# A nanobody interface on a DUF5655 domain-containing protein

A helical glutamate, contacted by both CDR1 and CDR2 of the starting nanobody, marked the site on the target, a DUF5655 domain-containing protein from Nitrososphaerota. All structures and binding outcomes described here were computed, and none was measured in an assay.

Target: MKDNNFGFLPSSSSSSGGRPFEAHLAGLQEPAKSIMADLRKFALSLGPSMIEEARPHRVVYAKTLTFRTFLDVEPAIDHLVIEIRAGGRQTPPARIIVKTQEDAERAKKAIAEAYEKIR

Starting nanobody: EVQLLESGGGEVQPGGSLRLSCAASGFTIDLSYMSWYRQAPGKQREWVSTILISGRTHYAESVKGRFTISRDNAKNTLYLQMSSLRAEDTAVYYCAKISRYSDDLFRSPAAVAYWGQGTLVTVKP

The two are predicted to dock like this:
């Protein structure tokens, strides 16, 4: 269970920007904290019209044009659980546990491929 | 520090072939959108080809079927294989790292974050 500073941050489970990204870092240990920041930088670098929505328990990334989500990042104290969606709604997302920088590098390639595939 | 070092340019007869190389450092080439551009004397720099992180490739119409973009991830190197060269292919060729990918923007030089110094290709008359 993620139990950190979440209770005293602004929260909006239904709107973008309701909870700042930095709040998701607060409960993480290294290297997961640095990895989450690195994945954010990578995801935002993929294209000009990226939507980042920091939800209560995860951060979600989507293309503005299609409003298609392709990446969910859920922090868990010493690792990240990410879901990567490249297919249609009937295709289950790929679920990846990211604990190390090596895990993160592999995840980056899958993330970019999903971004490139979604319309 | 990002560096892009092109090589492989030179003189070639019409119909000949050359392979350009771009050794990259400071970043991982297969996690980046990479392109080739060229600039002929007295002309604006123009897009030639792009390879996406997925490996998908795009080409300018003027080179389609004659040029092939590729990369060797182990050597962190981008390539442009040029075949059936023509006089109008004479130009300085530039390796480029794209800052962001969008289907409607990636061909613009404004999309480029880093340029190499260029390598001259001369197709003899």
């Amino acid at each position: 269970m993620k139990d950190n500073n979440f209770g005293f941050l602004p929260s909006s489970s239904s709107s973008s920007g309701g909870r700042p990204f930095e709040a998701h870092l607060a409960g993480l240990q290294e290297p997961a904290k640095s990895i989450m920041a690195d994945l954010r930088k990578f995801a935002l670098s993929l294209g000009p019209s990226m939507i980042e929505e920091a939800r209560p328990h995860r951060v979600v990334y989507a293309k503005t044009l299609t409003f298609r989500t392709f990446l969910d990042v859920e922090p868990a104290i010493d690792h990240l659980v990410i879901e990567i969606r490249a297919g249609g709604r009937q295709t289950p997302p790929a679920r990846i546990i990211v604990k190390t920088q090596e895990d993160a590098e592999r995840a980056k390639k899958a993330i970019a491929e999903a971004y490139e595939k979604i319309r | 520090e990002v560096q892009l070092l092109e090589s492989g340019g030179g003189e070639v007869q019409p119909g000949g072939s050359l392979r350009l190389s771009c050794a990259a450092s400071g970043f991982t080439i297969d996690l980046s959108y990479m392109s080739w551009y060229r600039q002929a004397p007295g002309k604006q720099r123009e897009w030639v080809s792009t390879i996406l992180i997925s490996g998908r490739t795009h080409y300018a119409e003027s080179v389609k079927g004659r040029f092939t973009i590729s990369r060797d991830n182990a050597k962190n190197t981008l390539y442009l294989q040029m075949s059936s060269l023509r006089a109008e292919d004479t130009a300085v060729y530039y390796c480029a790292k794209i800052s962001r990918y969008s289907d409607d923007l990636f061909r613009s030089p404004a999309a480029v974050a880093y340029w190499g110094q260029g390598t001259l290709v001369t197709v003899k008359p």

Numbering is sequential along each chain and follows no antibody scheme. The glutamate, E116, lay among the target's nonpolar F42, L46, A112 and aromatic Y115, with K109 and the G47–P48 loop also part of the site. Each variant carried replacements in the binder and was compared with the baseline, the best design up to that point.

## CDR3 at the target loop

The first replacement was R100Y, at a CDR3 arginine that rested against the target's G47 and P48. After it, the binder was predicted to hold the target more tightly than the starting design did, and this variant became the baseline. Y100 touched the same residues, its flat ring probably suiting the uncharged glycine–proline surface better than a flexible cation.

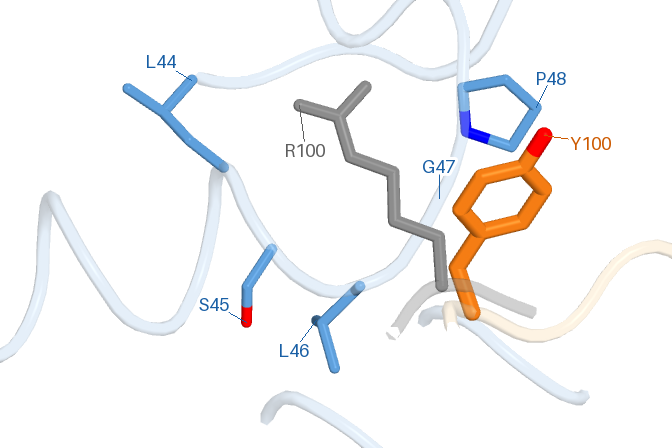
R100Y beside target L46, G47 and P48, with the old side chain in gray, the new one in orange and target residues in blue. Dashes in these pictures mark polar contacts in a single prediction; the discussion ignores those that don't recur across predictions.

## The contacts around target E116

L52R replaced a CDR2 leucine that lay against target E116. Predicted binding showed a large regression from the baseline. The variant could not be placed reliably on the target, so its contacts were unknown. Although arginine might have paired with the glutamate, it may have been too long or polar for this position.

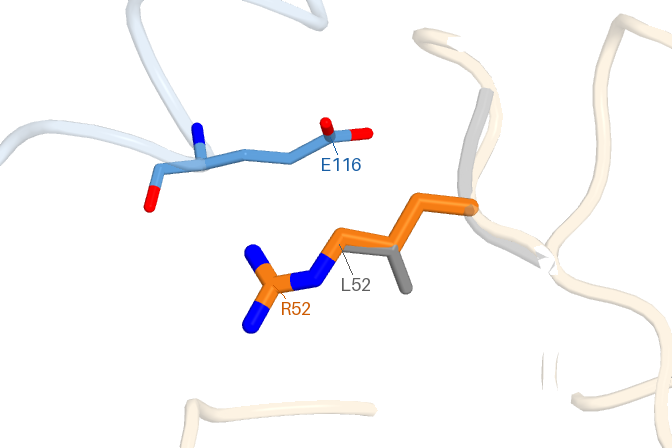
L52R near target E116, overlaid on the baseline pose.

Y33A truncated a CDR1 tyrosine that touched target L46 and E116 and hydrogen-bonded to the latter. In this binder, it was a major setback for modelled binding. No dependable pose emerged, plausibly because alanine offered neither the ring's packing surface nor its hydroxyl.

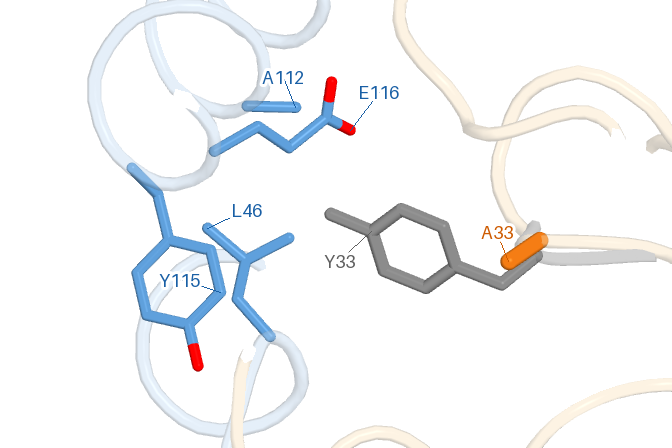
Y33A overlaid on the baseline pose, with target L46, A112, Y115 and E116.

D30G and Y101V were combined next. In CDR1, D30 formed a salt bridge with target K109. In CDR3, Y101 packed against target Y115 and E116 and made hydrogen bonds involving backbone atoms with L46 and Y115. Introduced into the baseline, the pair produced a large loss in predicted binding. The pose was uncertain, and losing the charge, the ring or both could have been responsible.

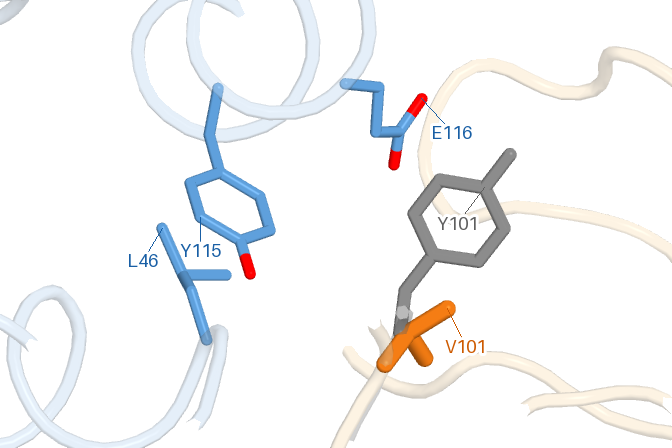
Y101V overlaid on the baseline pose, with target L46, Y115 and E116.

Y33V put a branched hydrophobic residue in place of the tyrosine contacting target L46 and E116. When it was introduced, computed binding was greatly weakened, with no well-defined complex. Hydrophobicity alone apparently could not substitute for tyrosine's reach and hydrogen bond.

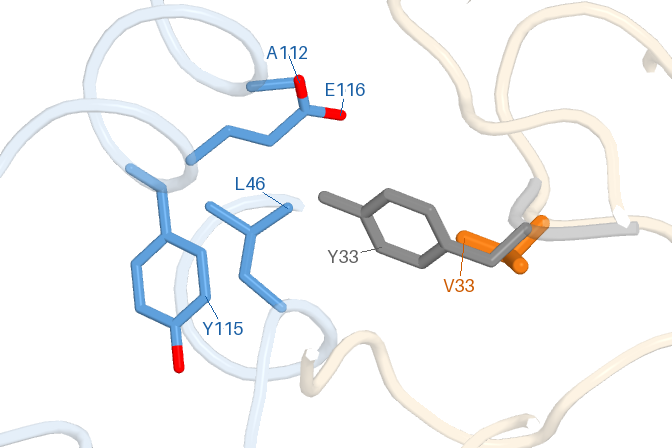
Y33V beside target L46, A112, Y115 and E116.

L52G and Y101T shrank two side chains that bordered target E116, the tyrosine also meeting L46 and Y115. Carrying both, the binder was predicted to interact far more weakly than the baseline. Its position was unresolved, and lost packing at either site was a possible cause.

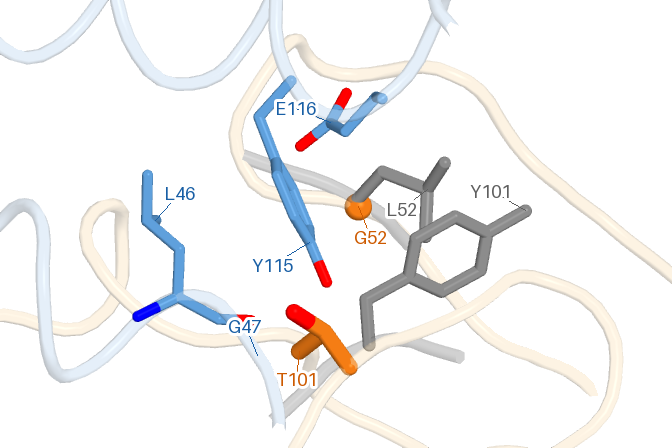
L52G and Y101T overlaid on the baseline pose, near target L46, Y115 and E116.

Y33N and Y100L removed the ring contacting target L46 and E116 and the ring covering G47 and P48. After these replacements, the binder was expected to hold on much more loosely, and no trustworthy pose was found. The earlier results at position 33 made the short asparagine a suspect, although the leucine's share was unknown.

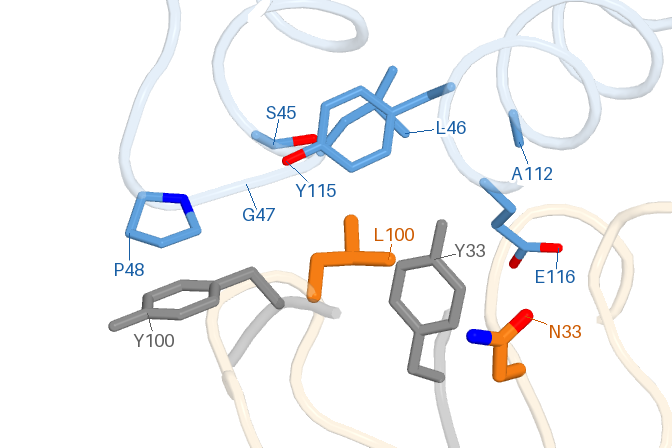
Y33N and Y100L with target L46, G47, P48 and E116.

R56K altered a CDR2 residue with no persistent target contact, while Y101R replaced the tyrosine adjoining target L46, Y115 and E116. The prediction was a steep regression from the baseline. With no reliable complex, this variant alone could not show which replacement mattered.

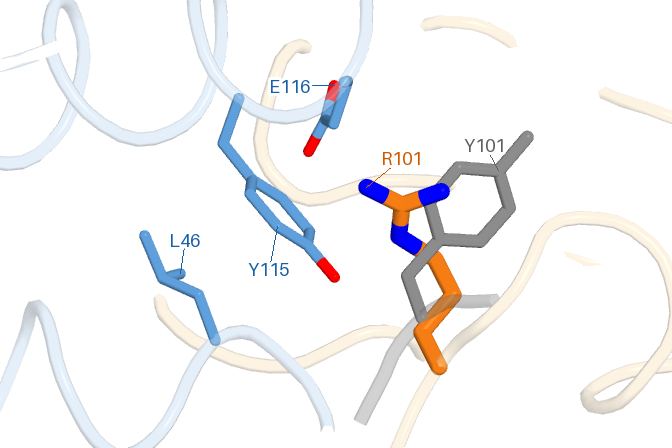
Y101R from the paired variant, overlaid on the baseline pose near target L46, Y115 and E116.

Y101R was then made alone, at the same contacts. In this binder it was a severe setback for predicted binding and again left the pose undetermined, so R56K was not needed for such a loss. As at position 52, a positive charge near target E116 seemed a poor exchange for the original packing.

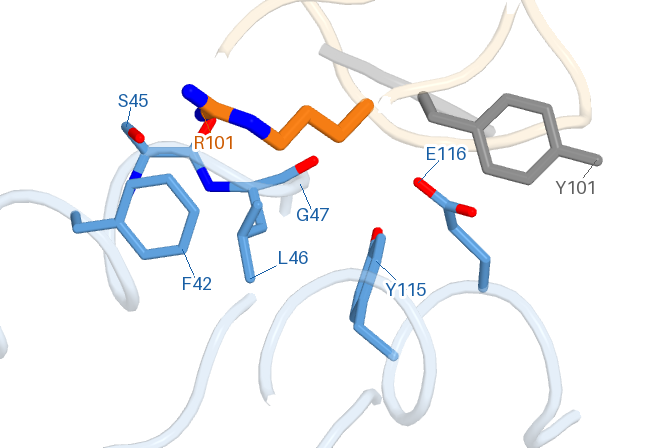
Y101R alone, overlaid on the baseline pose near target F42, L46, Y115 and E116.

Y101M substituted a flexible, nonpolar chain for the ring lying against target Y115 and E116. Introduced into the baseline, it produced a large drop in computed binding, without a credible pose. Methionine retained the same backbone groups, which suggested that tyrosine's side chain mattered, perhaps also by holding the backbone in place for hydrogen bonding.

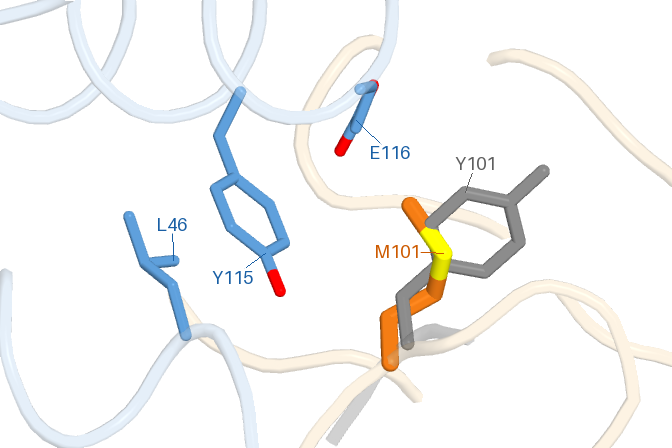
Y101M beside target L46, Y115 and E116.

Y33A was paired with Y100M, changing the tyrosines that met target L46 and E116, and G47 and P48, respectively. When both were introduced, modelled binding was sharply weakened and the contacts could not be assigned. Y33A had caused a large loss by itself, so the result showed only that methionine did not rescue it.

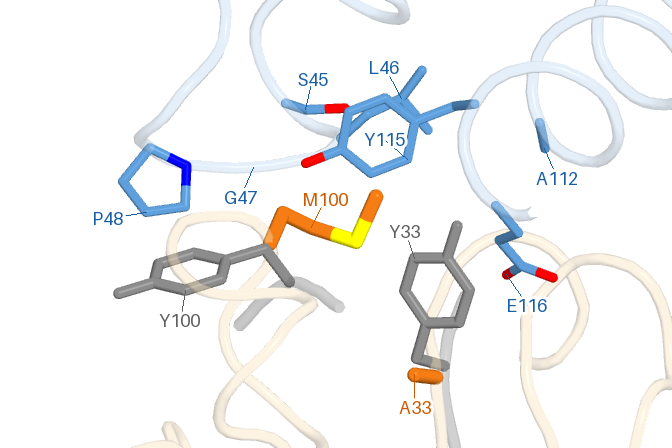
Y33A and Y100M with target L46, G47, P48 and E116.

## CDR1 near target F42 and K109

D30W and L31V changed the aspartate paired with target K109 and the leucine nestled against F42, K108 and K109. Carrying them, the binder formed a far weaker predicted interaction than the baseline, in no settled orientation. Tryptophan could not keep the salt bridge, and valine may have been too short to reach F42, but these effects were not separated.

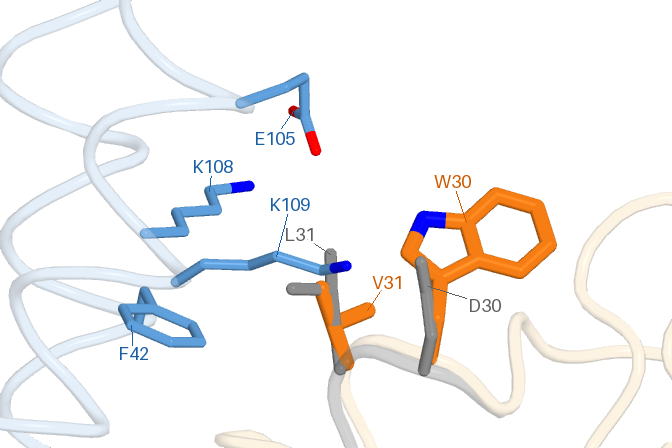
D30W and L31V beside target F42, E105, K108 and K109.

L31W and L52Y enlarged two leucines, one contacting target F42, K108 and K109 and the other E116. Afterwards, the binder's computed hold was much looser than the baseline's. No firm placement was obtained, possibly because one or both rings crowded space that had suited leucine.

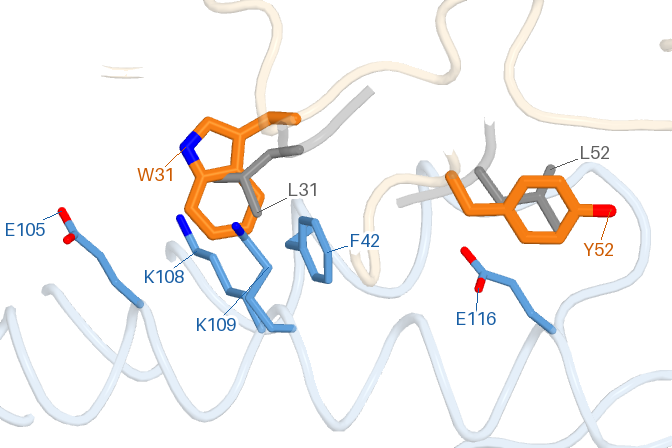
L31W and L52Y with target F42, K108, K109 and E116.

D30N neutralized the partner of target K109, and Y100I replaced the ring over G47 and P48. Together they gave a large predicted regression from the baseline and an uncertain pose. The missing charge or a poor fit of branched isoleucine against the loop could have explained it. The baseline still carried only R100Y.

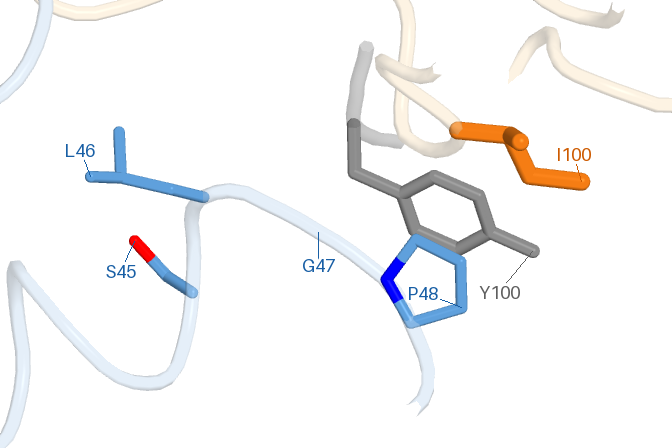
Y100I overlaid on the baseline pose, with target S45, L46, G47 and P48.

## The rim of the interface and adjoining CDR positions

S102D and D103E changed CDR3 residues that lacked lasting target contacts in the baseline. Introduced into this binder, they improved predicted binding and were both retained. D102 packed against target P48, while E103 just grazed R119. The added negative charge and longer reach may have suited that arginine, although neither replacement was tested alone.

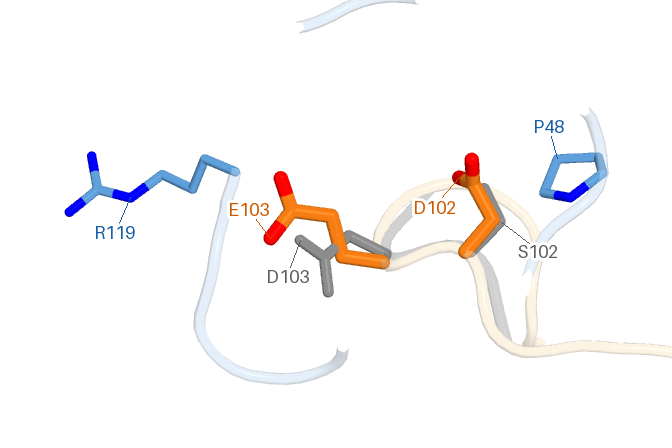
S102D and D103E beside target P48 and R119.

I29V in CDR1 and I98L in CDR3 were conservative replacements of residues that did not consistently touch the target. In the baseline, they produced a gain in computed binding and were carried forward. Neither new side chain made a stable target contact, so direct contacts did not explain the gain. A subtle adjustment of the loops was one possibility.

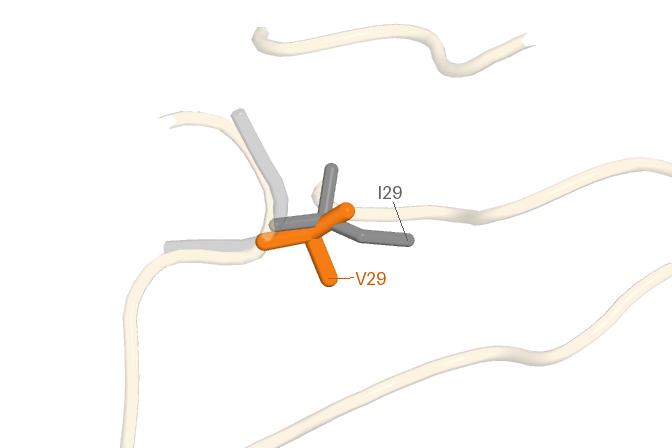
I29V, with no target residue close enough to be drawn.

Y100R restored the original arginine where tyrosine lay on target G47 and P48. When it was introduced, predicted binding was weakened, and Y100 was kept. Arginine reached the same residues, again suggesting that the ring fitted this surface better.

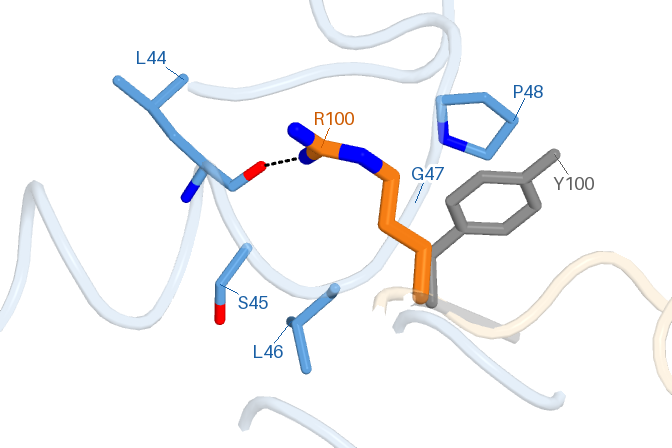
Y100R beside target L46, G47 and P48.

## The interface as a whole

The best design combined I29V, I98L, R100Y, S102D and D103E and was predicted to bind far better than the starting nanobody. In its confidently modelled complex, binder E103 formed a salt bridge with target R119, whereas D102 no longer made a steady contact.

Best design: EVQLLESGGGEVQPGGSLRLSCAASGFTVDLSYMSWYRQAPGKQREWVSTILISGRTHYAESVKGRFTISRDNAKNTLYLQMSSLRAEDTAVYYCAKLSYYDEDLFRSPAAVAYWGQGTLVTVKP

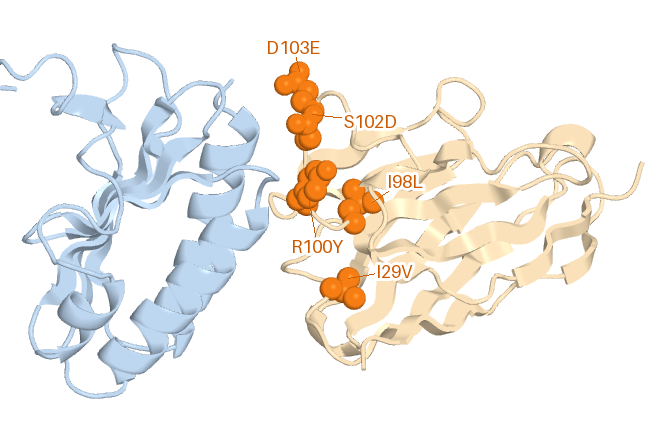
The whole complex, with the target in pale blue, the binder in pale orange and side chains that differ from the start as orange spheres.

The predictions favored a binder that surrounded target E116 with uncharged residues: tyrosines at 33 and 101 for packing and hydrogen bonding, and leucine at 52. Binder I53 and S54 also hydrogen-bonded to E116 but were never varied. Tyrosine was preferred to arginine at 100, against the target's G47–P48 loop. On the less direct evidence of paired replacements, the predictions also favored acidic residues at 30 and 103 facing target K109 and R119, leucine at 31 against F42, and the accompanying V29, L98 and D102. They argued against small side chains at 33, nonaromatic ones at 101, and arginine at 52 or 101, even with a glutamate close by.